# Shaping a nanobody against a host attachment protein

The target is a host attachment protein, or possibly one domain of it, and the binder is a nanobody (VHH). All structures and binding effects described here come from computation, not experiment.

Target sequence: MSRFDIGHKSWVIVCDGAKALFLRNDGDAGLVNLTVVDHQSQPDEATRDLGSDRPGRVHQSQGAGRSAMEDTDWHEQAEADFLKDVAGKIEKLVQSHEIKAMILVAPPKALGILRPELASLPEGVLRAEVDKDLVKMTVPEIEKHLAALR

Starting nanobody: EVQLLESGGGEVQPGGSLRLSCAASGFTFSLHQMSWYRQAPGKQREWVSVIYSSGITRYAESVKGRFTISRDNAKNTLYLQMSSLRAEDTAVYYCAKNVIEMDRPGFYWGQGTLVTVKP

Co-folded model of the target and the binder:
Amino acid sequence: MSRFDIGHKSWVIVCDGAKALFLRNDGDAGLVNLTVVDHQSQPDEATRDLGSDRPGRVHQSQGAGRSAMEDTDWHEQAEADFLKDVAGKIEKLVQSHEIKAMILVAPPKALGILRPELASLPEGVLRAEVDKDLVKMTVPEIEKHLAALR
Amino acid sequence: EVQLLESGGGEVQPGGSLRLSCAASGFTFSLHQMSWYRQAPGKQREWVSVIYSSGITRYAESVKGRFTISRDNAKNTLYLQMSSLRAEDTAVYYCAKNVIEMDRPGFYWGQGTLVTVKP
């Protein structure tokens, strides 16, 4: 079986630093049919920074204190905390035998955070990592991307 | 299906404290992140705090150091301990859970509980 084959009841977890989709193949490897079982997202924050796009605030230097650098650190911390929680949920689903095989799809930075958090998964559970940012796509679009890898 | 029931709101003086509760049912509470949001009169609903299933917490800057989110997975209950309350904290507070509606991310909200901090 190819490491990109998605068997019956195998899972596909698609995420980035802000969103995660927990998909399960209710079809088979020949006719993939991904069902959304669950999702997580960082909370929408209505008190987000007052200004314009991120570049303007990044260039507003304040040598010390809680300036634009702390806003950037908050963003990176929020992404890391979110991804650690996604990894924890994966571990719980593996421990309960809901996930027996899975593919992880995330951008490289997110994979770098997830990989150490998932190091304790049993051998053979994580079948493949796909370094793509697909979480904003529809489920049929995700299916097409994964099929192209096989 | 999903039910979220907020309670614990009321009137307080500036500097006072309140503890909000949210009783949850209809889903596996311990596997889901839970959030508090609030909506002041005439304003958009804004995020207050989140607690992840791992126990990691995060706060909006406006409440950091004054509010503490927590959860009791055995009782399927989310909490928000509010202290050092200010007039600008006056709002209806909502417990929130992420849902997917017709392949779109969304939130399920409770009815809310009103917190009024006297001027």
């Amino acid at each position: 079986m190819s490491r990109f084959d998605i068997g019956h009841k195998s899972w596909v977890i698609v995420c980035d630093g802000a969103k995660a989709l927990f998909l399960r193949n209710d079809g088979d490897a020949g006719l993939v049919n991904l069902t959304v079982v669950d999702h997580q997202s960082q909370p929408d924050e209505a008190t987000r920074d007052l200004g314009s796009d991120r570049p303007g605030r990044v260039h507003q230097s304040q040598g010390a204190g809680r300036s634009a650098m702390e806003d950037t650190d908050w963003h990176e911390q929020a992404e890391a905390d979110f991804l650690k929680d996604v990894a924890g949920k994966i571990e719980k689903l593996v421990q309960s035998h809901e996930i027996k095989a899975m593919i992880l799809v995330a951008p490289p930075k997110a994979l770098g955070i997830l990989r150490p958090e998932l190091a304790s998964l049993p051998e053979g559970v994580l079948r493949a990592e796909v370094d793509k940012d697909l979480v904003k796509m529809t489920v049929p679009e995700i299916e097409k991307h994964l099929a192209a890898l096989r | 299906e999903v039910q979220l029931l907020e309670s614990g709101g009321g009137e307080v003086q500036p500097g006072g404290s309140l503890r909000l509760s949210c009783a949850a049912s209809g889903f596996t509470f311990s596997l889901h992140q839970m959030s508090w949001y609030r909506q002041a009169p005439g304003k958009q609903r804004e995020w207050v705090s989140v607690i992840y299933s791992s126990g990691i917490t995060r706060y909006a800057e406006s409440v950091k150091g004054r509010f503490t989110i927590s959860r009791d997975n055995a009782k399927n209950t989310l909490y928000l301990q509010m202290s050092s309350l200010r007039a600008e904290d006056t709002a209806v507070y909502y417990c929130a859970k992420n849902v997917i509606e017709m392949d779109r991310p969304g939130f399920y909200w409770g009815q809310g509980t009103l917190v009024t901090v006297k001027p």

Numbering runs sequentially along each chain, not by an antibody scheme. The starting nanobody has no well-defined seat on the target. It serves as the first working design, the best so far, from which each mutant is made and against which it is judged.

## 1. S to K at position 54 and R to F at position 58

With these two CDR2 replacements, the nanobody is expected to be a weaker binder. A positive charge moves along the loop and an aromatic ring appears, but neither version docks reliably, so contacts cannot explain the loss.

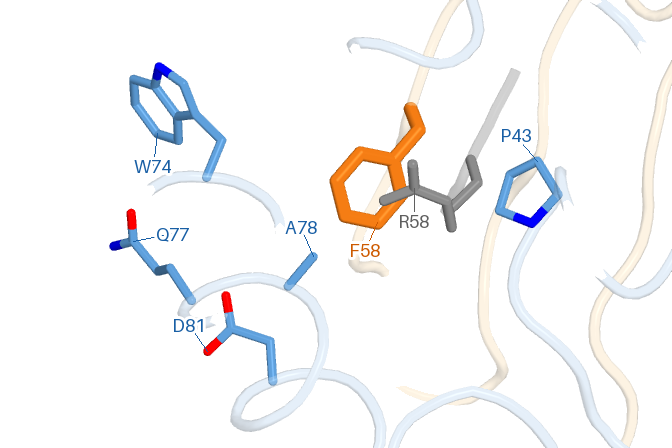
R to F at binder position 58 near target P43, W74 and A78, with the old side chain gray, the new one orange and target residues blue. These views use one predicted model apiece and draw its polar contacts as dashes; the text counts only contacts that most of the models share.

## 2. Y to L at position 52 and G to L at position 106

This pair is predicted to diminish binding. CDR2 gives up a ring and CDR3 a flexible glycine. Either could matter, but the placement remains uncertain.

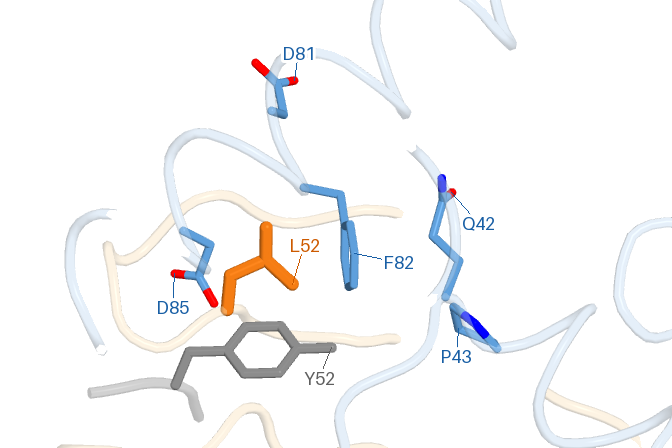
Y to L at binder position 52, with target P43, D81, F82 and D85.

## 3. H to Y at position 32 and F to T at position 107

A weaker binder is expected here too. CDR1 gains a larger ring while CDR3 loses one, and no dependable interface emerges to show why this hurts.

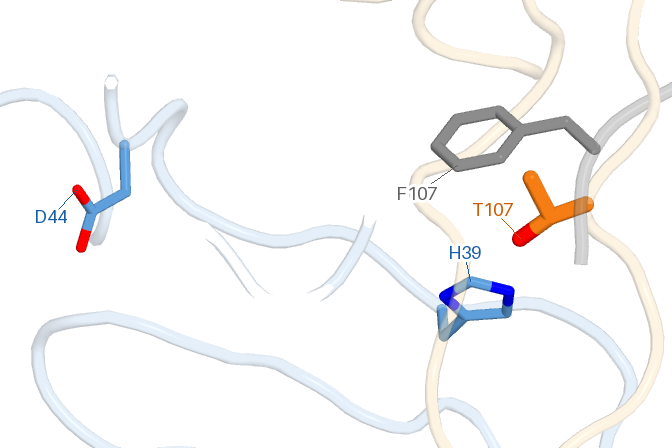
F to T at binder position 107, with target H39 and D44.

## 4. S to T at position 53 and S to N at position 54

Replacing both CDR2 serines is predicted to diminish binding. The new side chains are polar but bulkier, and without a settled pose their effects cannot be traced.

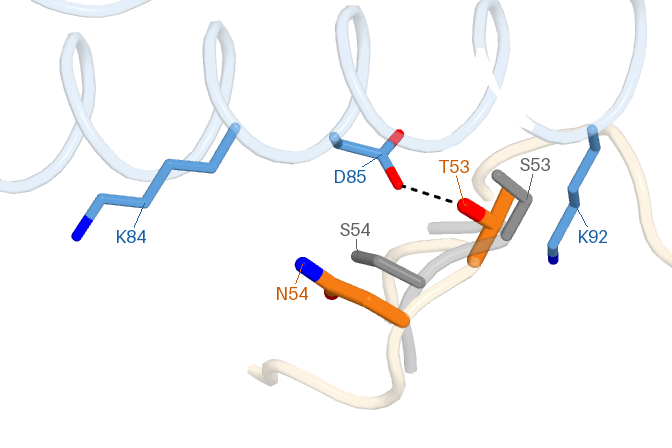
S to T at binder position 53 and S to N at 54, with target K84, D85 and K92.

## 5. Y to I at position 52 and I to F at position 100

The mutant is expected to be a weaker binder. Aromatic bulk leaves CDR2 and appears in CDR3, yet the nanobody still finds no convincing position.

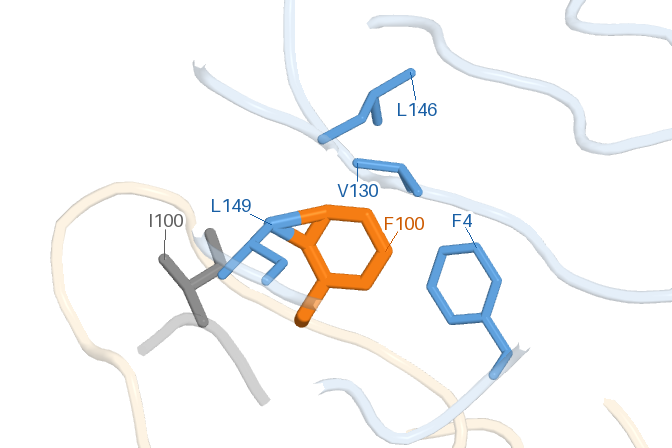
I to F at binder position 100, with the old binder overlaid on the new pose near target F4, V130, L146 and L149.

## 6. S to R at position 53 and S to G at position 54

Diminished binding is predicted for this combination. A long cationic side chain beside a glycine leaves the docking unresolved and the cause unclear. The starting sequence remains the working design.

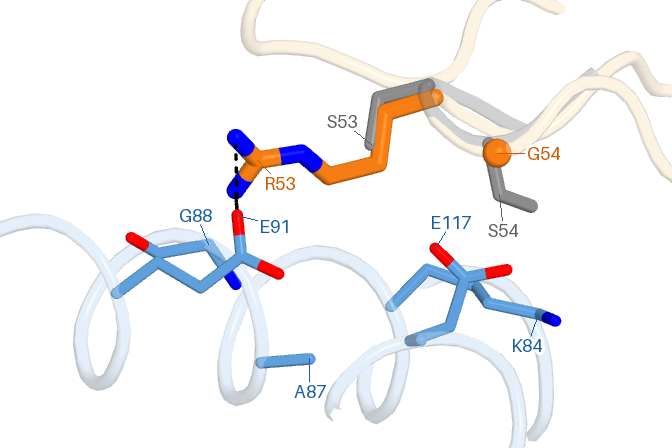
S to R at binder position 53 and S to G at 54, with the old binder overlaid on the new pose near target K84, G88, E91 and E117.

## 7. H to L at position 32 and D to N at position 103

Together these replacements are predicted to boost binding, and both enter the working design. The nanobody now adopts a defined pose. In CDR3, N103 hydrogen-bonds to the backbone of target strand residues L34 and V36 and rests against V36. In CDR1, L32 only grazes target D38 and K89.

Asparagine can donate hydrogen bonds to backbone carbonyls, which a charged aspartate cannot. That makes N103 a plausible source of the gain, although neither replacement is tested alone.

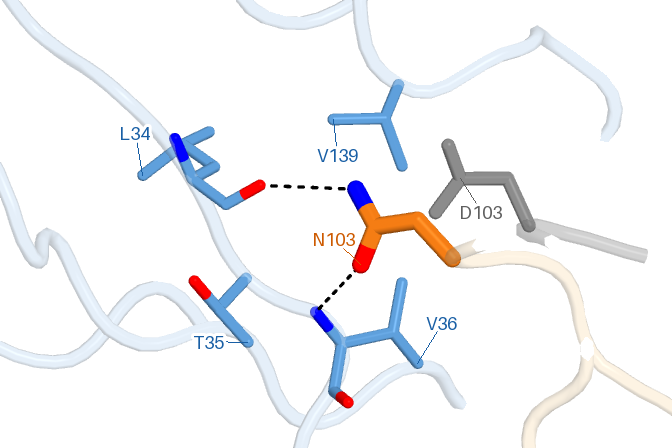
D to N at binder position 103, with target L34, T35, V36 and V139.

## 8. I to V at position 100

The mutant is expected to be a stronger binder and becomes the working design. Binder I100 lies along the target strand from V36 to H39, whereas V100 touches just V36. The pose shifts: binder N103 gains contact with target T35, and binder R58 loses its hydrogen bond to target Q42.

The smaller side chain may let CDR3 settle more comfortably against the strand. A residue that touches more of the target does not necessarily fit better.

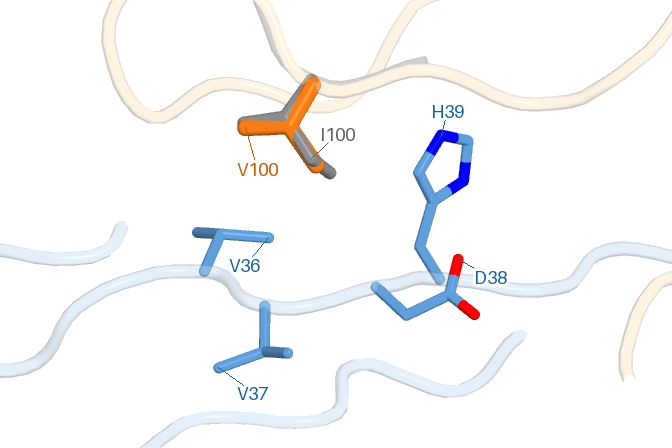
I to V at binder position 100, beside target V36, V37, D38 and H39.

## 9. Q to L at position 33

This replacement is predicted to diminish binding sharply and is not kept. Q33 in CDR1 hydrogen-bonds to the backbone of target S41, while leucine instead leans on target P43 and F82. As the nanobody moves, its Y52 meets target D81 and its S54 loses packing against target D85.

Leucine's side chain cannot form hydrogen bonds, and the new hydrophobic contact apparently fails to make up for a polar link that helps position the binder.

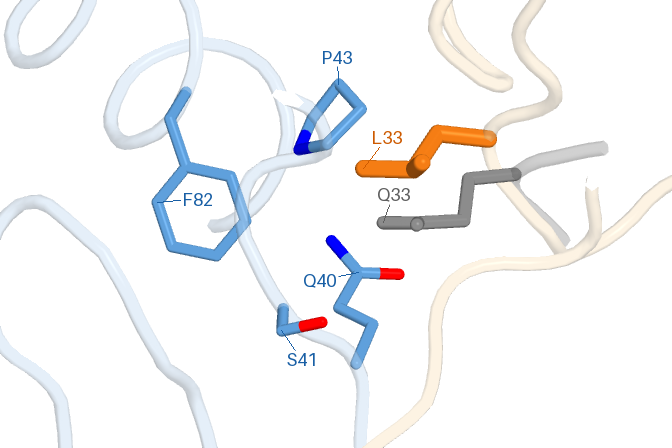
Q to L at binder position 33, with target Q40, S41, P43 and F82.

## 10. L to S at position 32 and Y to M at position 108

A stronger binder is expected from this pair, and both replacements are carried forward. Binder S32 gives up leucine's faint contact with target D38 and K89, and position 108 makes no lasting contact before or after. The pose adjusts, with binder N98 gaining a hydrogen bond to target H39 and binder Q33 losing its packing against target Q40.

The benefit seems indirect, perhaps arising from loop shape, and cannot be assigned to either replacement.

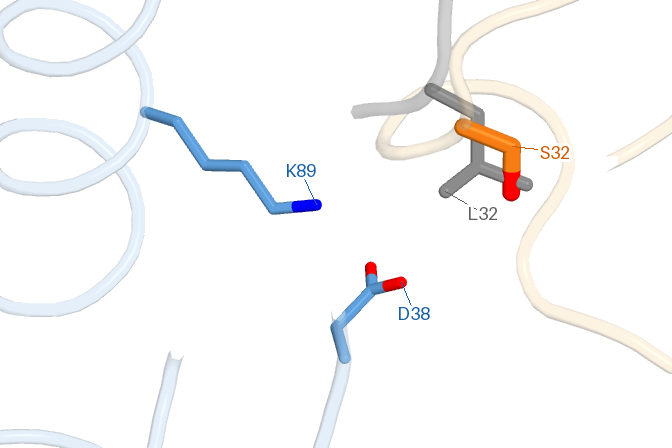
L to S at binder position 32, with target D38 and K89.

## 11. Q to N at position 33 and S to K at position 54

These replacements are predicted to diminish binding, so the working design stands. Binder N33 hydrogen-bonds to target Q40 and D85 in place of the S41 backbone. Binder S54 holds target D85 through both side-chain and backbone hydrogen bonds, whereas K54 lies against target G88 and forms a salt bridge with E91. Binder Y52 also gains contact with target D81.

An exposed salt bridge on a flexible lysine may be worth less than serine's compact bonds, though the lost link to target S41 could equally be responsible.

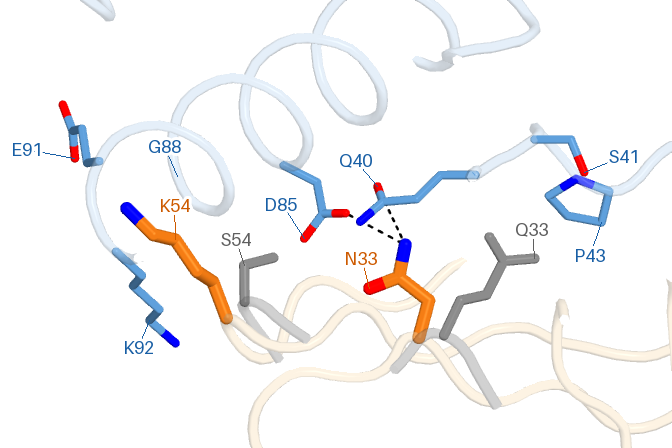
S to K at binder position 54 and Q to N at 33, with target Q40, S41, D85, G88 and E91.

## 12. N to E at position 98

The mutant is expected to be a weaker binder and is set aside. Binder N98 hydrogen-bonds to both the backbone and side chain of target H39. E98 keeps a side-chain bond, loses the backbone one and reaches on to target Q40 and S41. Binder Q33, Y52 and V100 also gain contacts.

However, binder V99 loses its backbone hydrogen bond to target H39, and binder N103 lets go of target L34 and T35. The longer, charged side chain probably disturbs the alignment of CDR3 along the strand.

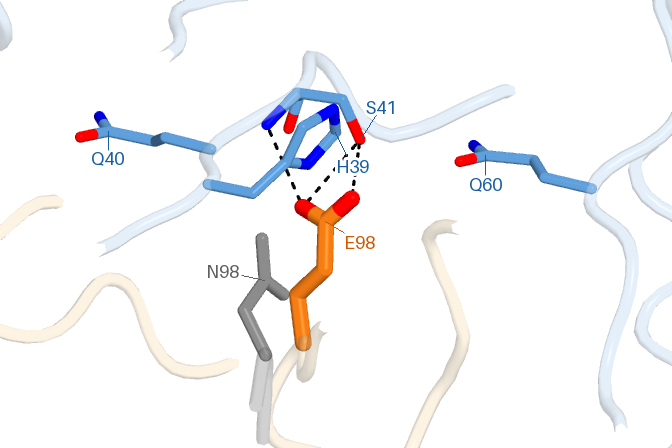
N to E at binder position 98, with target H39, Q40, S41 and Q60.

## 13. S to F at position 30 and L to P at position 31

Predicted binding is essentially unchanged, and neither replacement is adopted. Binder F30 contacts target E98, where serine only brushes target K92. Binder L31 has a backbone hydrogen bond to target K89 and rests on K92, while P31 just skims K89.

In the shifted pose, binder S53 bonds to target Q40, binder P105 meets target L21, and binder I56 moves from target D81 to D85. Gains and losses appear to cancel.

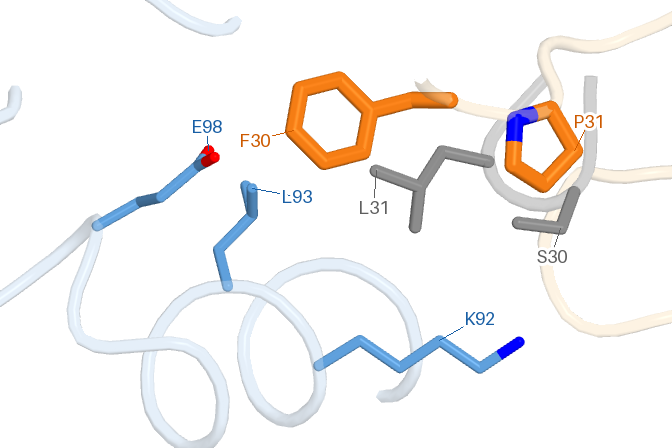
L to P at binder position 31 and S to F at 30, with target K92, L93 and E98.

## 14. S to W at position 53 and I to Y at position 56

This mutant is expected to bind about as well as the working design, which is retained. Binder W53 trades serine's backbone hydrogen bond to target K92 for bonds to D85 and a broad contact with helical G88, K89 and K92. Binder Y56, like isoleucine, sits against target D81. Binder Y52 gains a bond to the target S41 backbone, while binder S54 loses packing against target D85.

The helix seems to accommodate large rings, but their added contact may only repay what they displace.

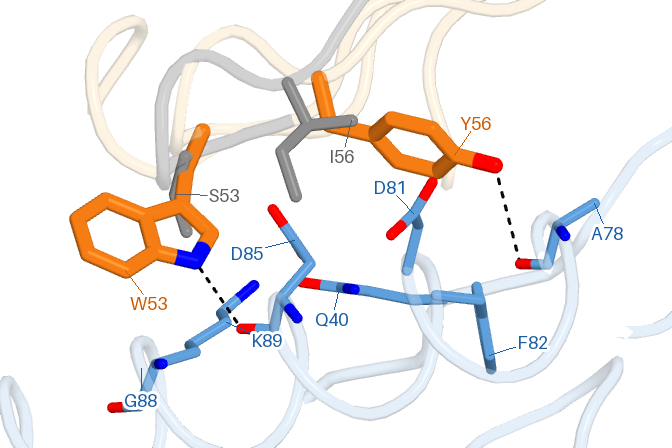
S to W at binder position 53 and I to Y at 56, with target D81, D85, G88 and K89.

## 15. V to Y at position 100 and P to N at position 105

A much weaker binder is expected, and the pair is discarded. Binder Y100 extends beyond target V36 to L21 and H39. Binder N105 abandons proline's contact with target H39, touching S41 and pairing backbones with Q60. The pose shifts, and binder N98 loses its side-chain bonds and packing with target H39, although its backbone now bonds there. New bonds to the target backbone at S41 and D44 do not compensate.

Tyrosine's bulk, the loss of proline's rigidity, or both may pull CDR3 out of place.

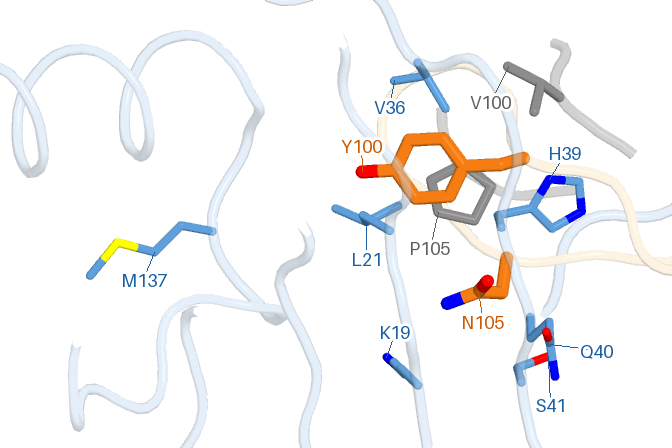
V to Y at binder position 100 and P to N at 105, with the old binder overlaid on the new pose near target L21, V36, H39 and S41.

## What the target favors

The best design is mutant 10, expected to be a far stronger binder than the start and modelled with a confident interface. It carries H to S at position 32, I to V at 100, D to N at 103 and Y to M at 108.

Final nanobody: EVQLLESGGGEVQPGGSLRLSCAASGFTFSLSQMSWYRQAPGKQREWVSVIYSSGITRYAESVKGRFTISRDNAKNTLYLQMSSLRAEDTAVYYCAKNVVEMNRPGFMWGQGTLVTVKP

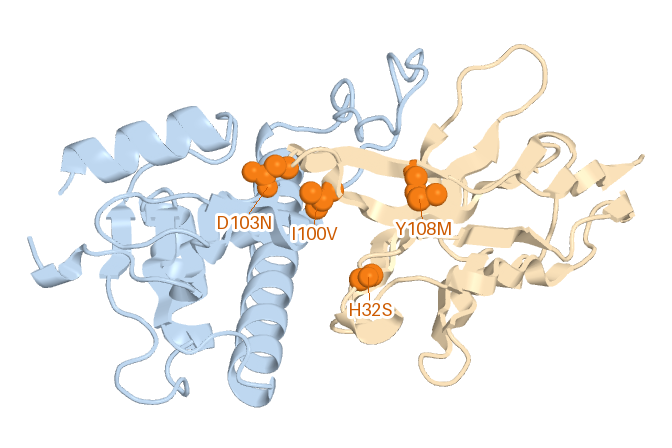
The final complex, with the target pale blue, the binder pale orange and side chains that differ from the start as orange spheres.

The predictions favor a binder that spans the target strand from L34 to S41 and the helix from A78 to K92. Along the strand, they favor neutral amides that bond to backbone: binder N103 to target L34 and V36, binder N98 to target H39, and binder Q33 to target S41. Single replacements support Q33, N98 and a small hydrophobic valine at 100, while the evidence for N103 comes from a pair. Binder V99, P105 and G106 complete the hold on target H39.

On the helix, the favored design places aromatic Y52 against target F82 and D85 and small, polar S54 against target D85. Every mutant altering either binder residue fares worse, though always alongside a second replacement. Binder L31, S53, I56 and R58 extend the helix contact, and framework W47 joins binder V50 against target P43. Binder positions 30, 31, 53 and 56 tolerate some paired changes without benefit.

The predictions discourage leucine at binder position 33, glutamate at 98 and, less certainly, aromatic bulk at 100. Above all, they disfavor extra contacts gained at the expense of the existing hydrogen bonds to the target strand.